# Mutating a minibinder against the cyanophage Pam3 plug protein gp18

The target is a cyanophage baseplate protein containing the Pam3 plug gp18 domain, and the binder has 79 residues. Every structure and binding outcome here is computed, and none has been measured.

Target sequence: MRDIPLEPIPNQSLSVTIGDNRWDITVKWCGSVMAVDLKLNDLPILQGQRVVAGSDVIPYEHLQAAGNFFFITENDDLPYWEAFGDTQRMVYLTPEELANGIQP

Starting design: NDDEEKKREILRRPLRILRDFVREQKAELLRRIRRRLEEAGGDDEEAKEEAKEKLRKFARFVPQLVKLMMRLFRRAMRQ

The binder meets the target with two helices. On helix 1, Ile17 and Phe21 cover the target's N-terminus. On helix 2, Phe61, Leu65, Leu68 and Leu72 lie across a patch formed by the target's strand residues Phe70 and Ile72. Binder Lys57, Arg60, Lys67 and Arg75 form salt bridges with target Asp86, Glu74, Asp76 and Asp56, respectively.

Each round mutates the working design, the best so far, and is compared with it.

## Round 1: P14F

Q: What does replacing a helix 1 proline with phenylalanine do?

A: The modelled interface improves greatly, and P14F enters the working design. Pro14 only grazes target Asn100, and Phe14 only grazes target Glu97, so contacts do not explain the gain. Removing a proline may steady the helix.

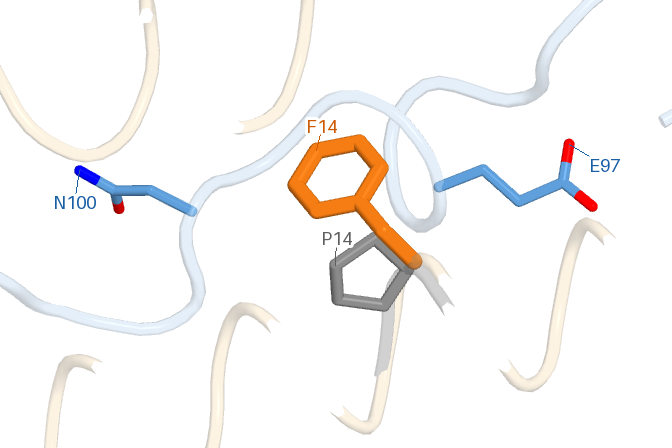
P14F near target Glu97 and Asn100, with the old side chain gray, the new one orange and target residues blue. Only one of the repeated predictions is pictured each time, with dashes for its possible hydrogen bonds; the description keeps to bonds found in a majority of the models.

## Round 2: F61R

Q: How does arginine fare at position 61 in helix 2?

A: Predicted affinity is lower, so Phe61 stays. The ring rests against target Ile72 and Arg89. Arginine hydrogen-bonds to the backbone of target Asp86, but leaves Ile72 and brings its positive charge close to Arg89. Repulsion and lost nonpolar contact probably outweigh the new bond.

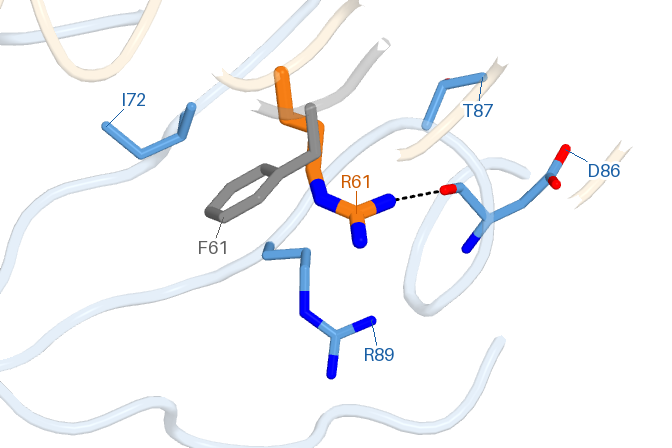
F61R with target Ile72, Asp86, Thr87 and Arg89.

## Round 3: R60Q/L68A

Q: What follows from shortening both side chains?

A: The design ranks far lower and is dropped. Arg60 pairs with target Glu74, while Leu68 covers target Gly54, Phe70 and Ile72. The mutant cannot be placed reliably, and losing either the charge or the nonpolar bulk could be responsible.

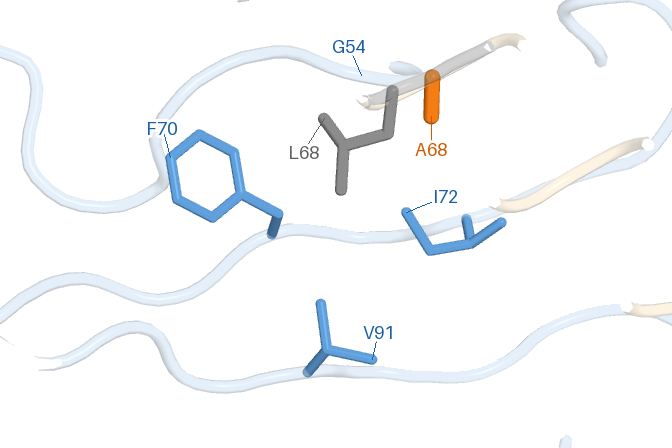
L68A with target Gly54, Phe70, Ile72 and Val91.

## Round 4: R60V/L68Y

Q: What about valine and tyrosine at the same positions?

A: This is expected to be a much weaker binder and is discarded. Val60 touches target Glu74 but cannot form a salt bridge. Tyr68 reaches target Ala53 and Phe71 and hydrogen-bonds to the Gly54 backbone, yet leaves Phe70. Either mutation may be at fault.

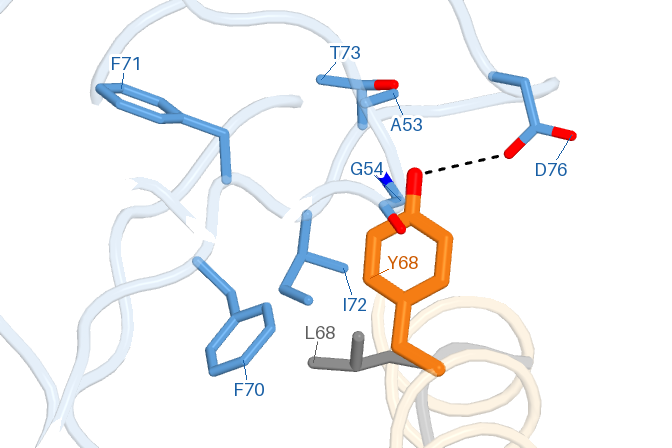
L68Y with target Ala53, Gly54, Phe70, Ile72 and nearby residues.

## Round 5: Q64K

Q: How does a positive charge at position 64 compare?

A: The modelled interface deteriorates, so Gln64 remains. Glutamine sits against target Thr73 and Glu74, whereas lysine merely brushes that loop and forms no salt bridge. The shorter, neutral amide seems to fit better.

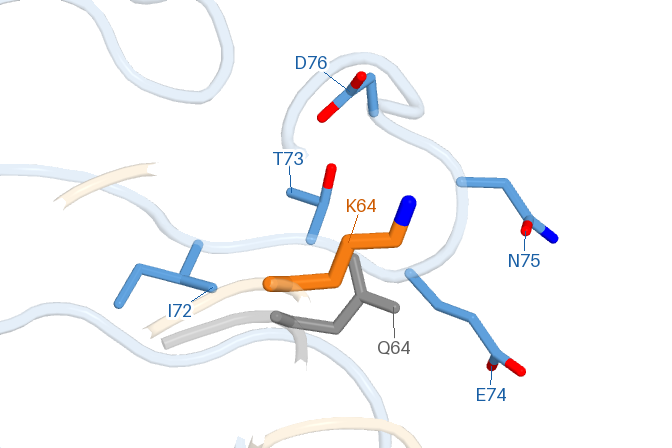
Q64K beside target Ile72 through Asp76.

## Round 6: K6T

Q: What happens with threonine early in helix 1?

A: K6T is predicted to be neutral and is not adopted. Lys6 leans on target Ile102, while Thr6 has no lasting contact, suggesting that this peripheral interaction contributes little.

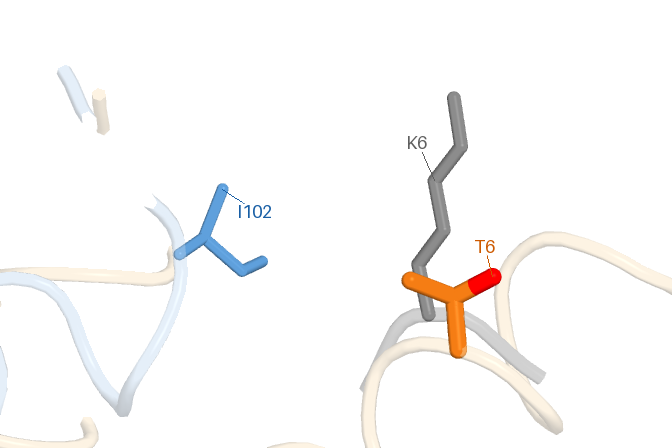
K6T near target Ile102.

## Round 7: Q64R/L65Y

Q: What is the effect of enlarging these neighbours?

A: Predicted affinity is much lower, and both are rejected. Arg64 trades target Thr73 and Glu74 for Ile72. Tyr65 keeps Ile72 but loses the contact leucine makes with target Met1. Binder Leu68 also leaves target Gly54. Crowding is plausible, though the two effects cannot be separated.

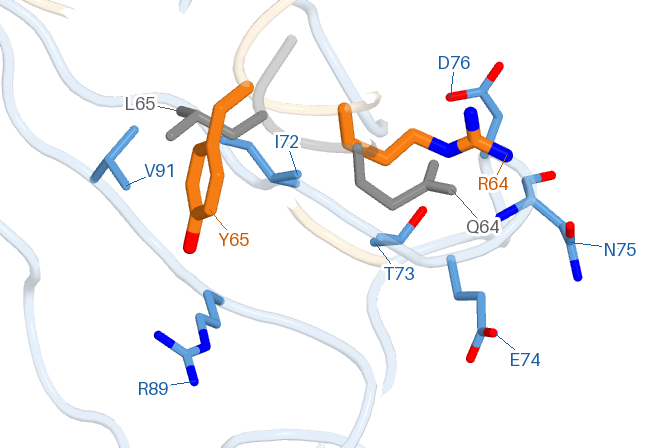
Q64R/L65Y with target Ile72 through Asp76, Arg89 and Val91.

## Round 8: Q79M

Q: Does the identity of the binder's last residue matter?

A: The design ranks about the same, and Gln79 stays. Glutamine hardly reaches target Asn100, and methionine finds no steady partner, as might be expected of a flexible tail.

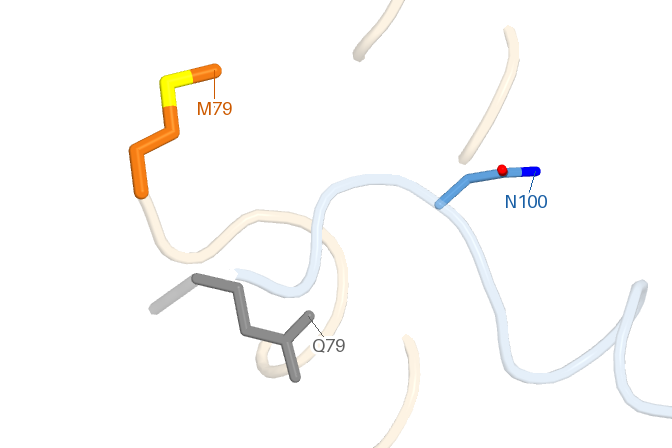
Q79M near target Asn100.

## Round 9: K57E

Q: What does reversing this helix 2 charge do?

A: The reversal is predicted to be deleterious and is not kept. Lys57 forms a salt bridge with target Asp86. Glutamate puts a negative charge beside that aspartate, presumably turning attraction into repulsion.

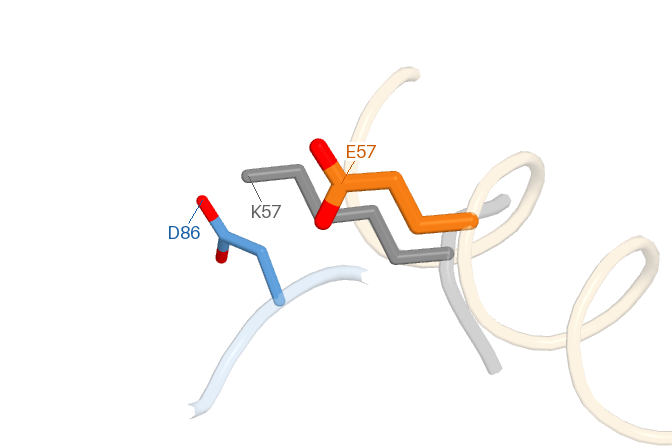
K57E facing target Asp86.

## Round 10: K67R/L72E

Q: How do arginine and glutamate fare later in helix 2?

A: The pair ranks far lower and is set aside. Lys67 bridges to target Asp76 and Leu72 rests on target Phe70, but the mutant's placement is too uncertain to show contacts. Arginine preserves the charge, so glutamate on a nonpolar patch is the likelier, though unproven, cause.

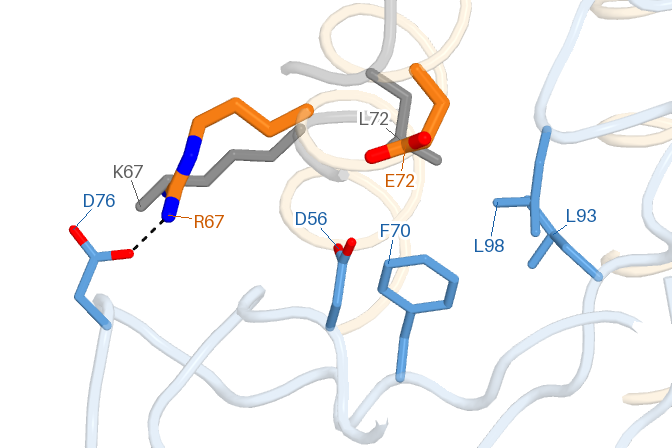
K67R/L72E with target Asp56, Phe70, Asp76, Leu93 and Leu98.

## Round 11: I10M/L65F

Q: What comes of one nonpolar swap on each helix?

A: A much weaker binder is expected, so neither carries forward. Ile10 contacts target Asn100, and Leu65 contacts target Met1 and Ile72. No dependable binding arrangement emerges for the mutant. As in round 7, a ring may be too bulky at 65, but neither round tests it alone.

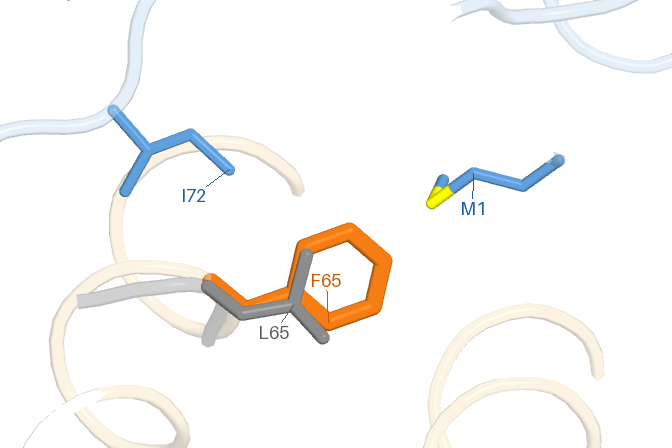
L65F with target Met1 and Ile72.

## Round 12: L68G

Q: What if position 68 has no side chain?

A: The modelled interface deteriorates sharply, and Leu68 is retained. Glycine loses target Phe70 and only skims Gly54 and Ile72, while binder Leu65 loses target Met1. Glycine may also loosen the helix. Together with the alanine and tyrosine variants, this suggests a site suited to leucine's size and shape.

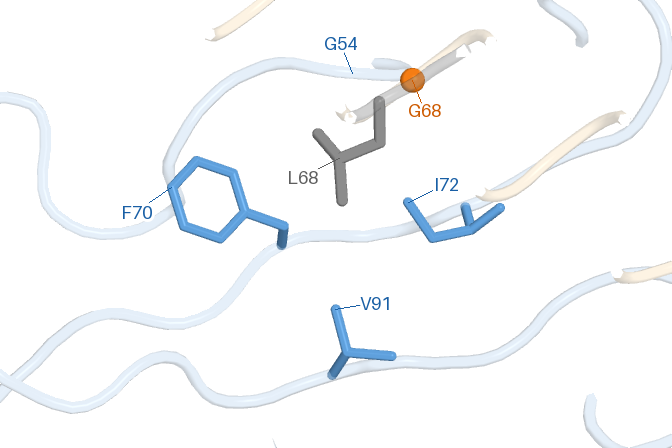
L68G with target Gly54, Phe70, Ile72 and Val91.

## Round 13: L72F

Q: How does an aromatic ring do at position 72?

A: L72F is predicted to be strongly deleterious, so leucine stays. Phenylalanine keeps leucine's contact with target Phe70 and adds target Leu93 and Leu98, while binder Arg71 gains a salt bridge with target Asp56. These contacts do not explain the loss, although the rigid ring might strain the fit.

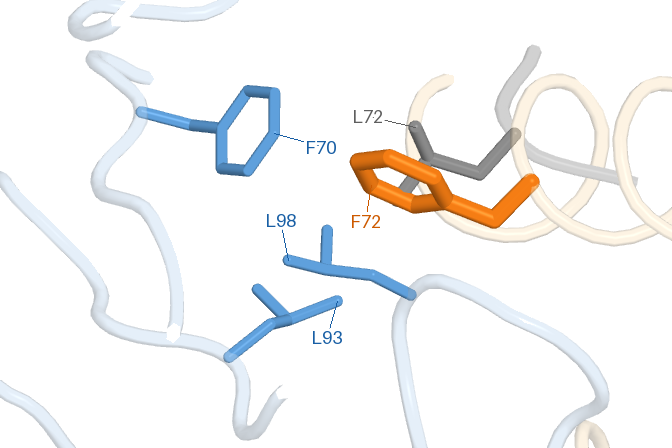
L72F with target Phe70, Leu93 and Leu98.

## Round 14: F21Y/F61I

Q: What results from replacing a phenylalanine on each helix?

A: Predicted affinity is higher, and both mutations join the working design. Tyr21 keeps the ring's contacts with target Met1, Arg2 and Asp3, reaches Val91 and hydrogen-bonds to Asp3. Ile61 exchanges target Ile72 for Thr87 and stays against Arg89, without the charge that arginine brought. Binder Leu65 and Leu68 lose target Met1 and Gly54, respectively. Neither mutation can be credited alone.

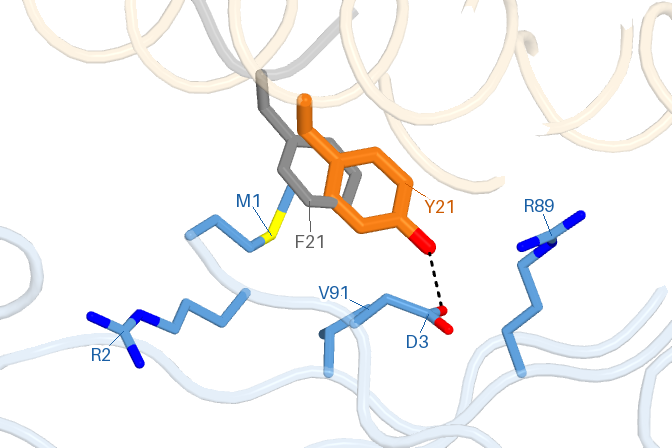
F21Y with target Met1, Arg2, Asp3, Arg89 and Val91.

## Round 15: I17V

Q: What does trimming one carbon from this helix 1 residue do?

A: The result is expected to be a stronger binder and becomes the working design. Ile17 touches target Met1 and Glu97, whereas Val17 keeps Met1 and meets Gly101 and Gln103. Binder Phe14 now reaches target Leu98, and binder Leu65 regains Met1. The smaller side chain may let the target's termini settle closer.

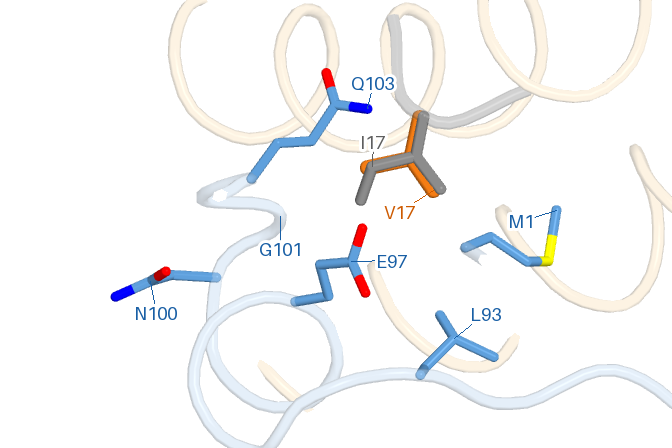
I17V with target Met1, Glu97, Gly101, Gln103 and nearby residues.

## Round 16: L18M

Q: How does methionine compare with leucine at position 18?

A: Predicted affinity is essentially unchanged, and Leu18 stays. Leucine just brushes target Met1, and methionine holds no consistent contact, so this position appears peripheral.

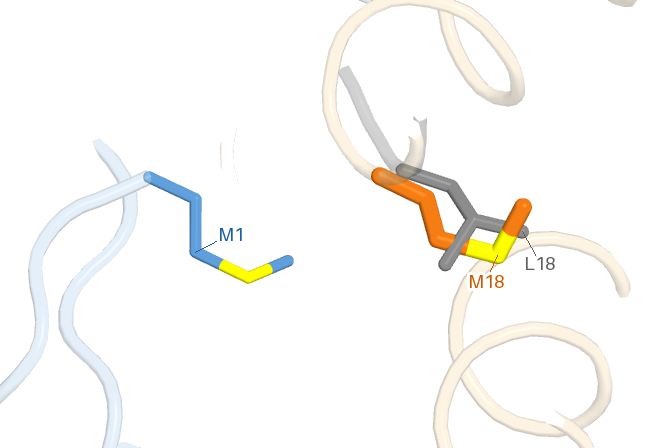
L18M near target Met1.

## The final design

The best design overall carries P14F/I17V/F21Y/F61I. It ranks far higher than the start, and its interface is predicted with confidence.

Final sequence: NDDEEKKREILRRFLRVLRDYVREQKAELLRRIRRRLEEAGGDDEEAKEEAKEKLRKFARIVPQLVKLMMRLFRRAMRQ

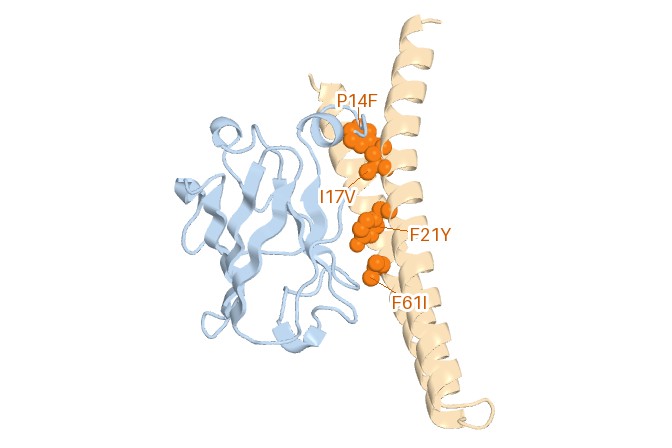
The final complex, with the target pale blue, the binder pale orange and side chains that differ from the start as orange spheres.

## What this target wants

On binder helix 1, the predictions favor phenylalanine over proline at 14, beside target Leu98, and a compact valine at 17, against target Met1. They also favor Tyr21, which hydrogen-bonds to target Asp3, together with an uncharged Ile61 on helix 2 beside target Arg89.

Along helix 2, they favor leucines at 65, 68 and 72, covering target Met1, Ile72, Phe70 and Leu98, and a neutral glutamine at 64. Positive residues at 57, 60, 67 and 75 complement the target's acidic loops, though only 57 is tested alone.

The modelled outcomes argue against placing like charges beside target Asp86 or Arg89, and against shrinking, charging or enlarging those leucines, even when a ring adds contacts. The substitutions tried at binder positions 6, 18 and 79 make little predicted difference.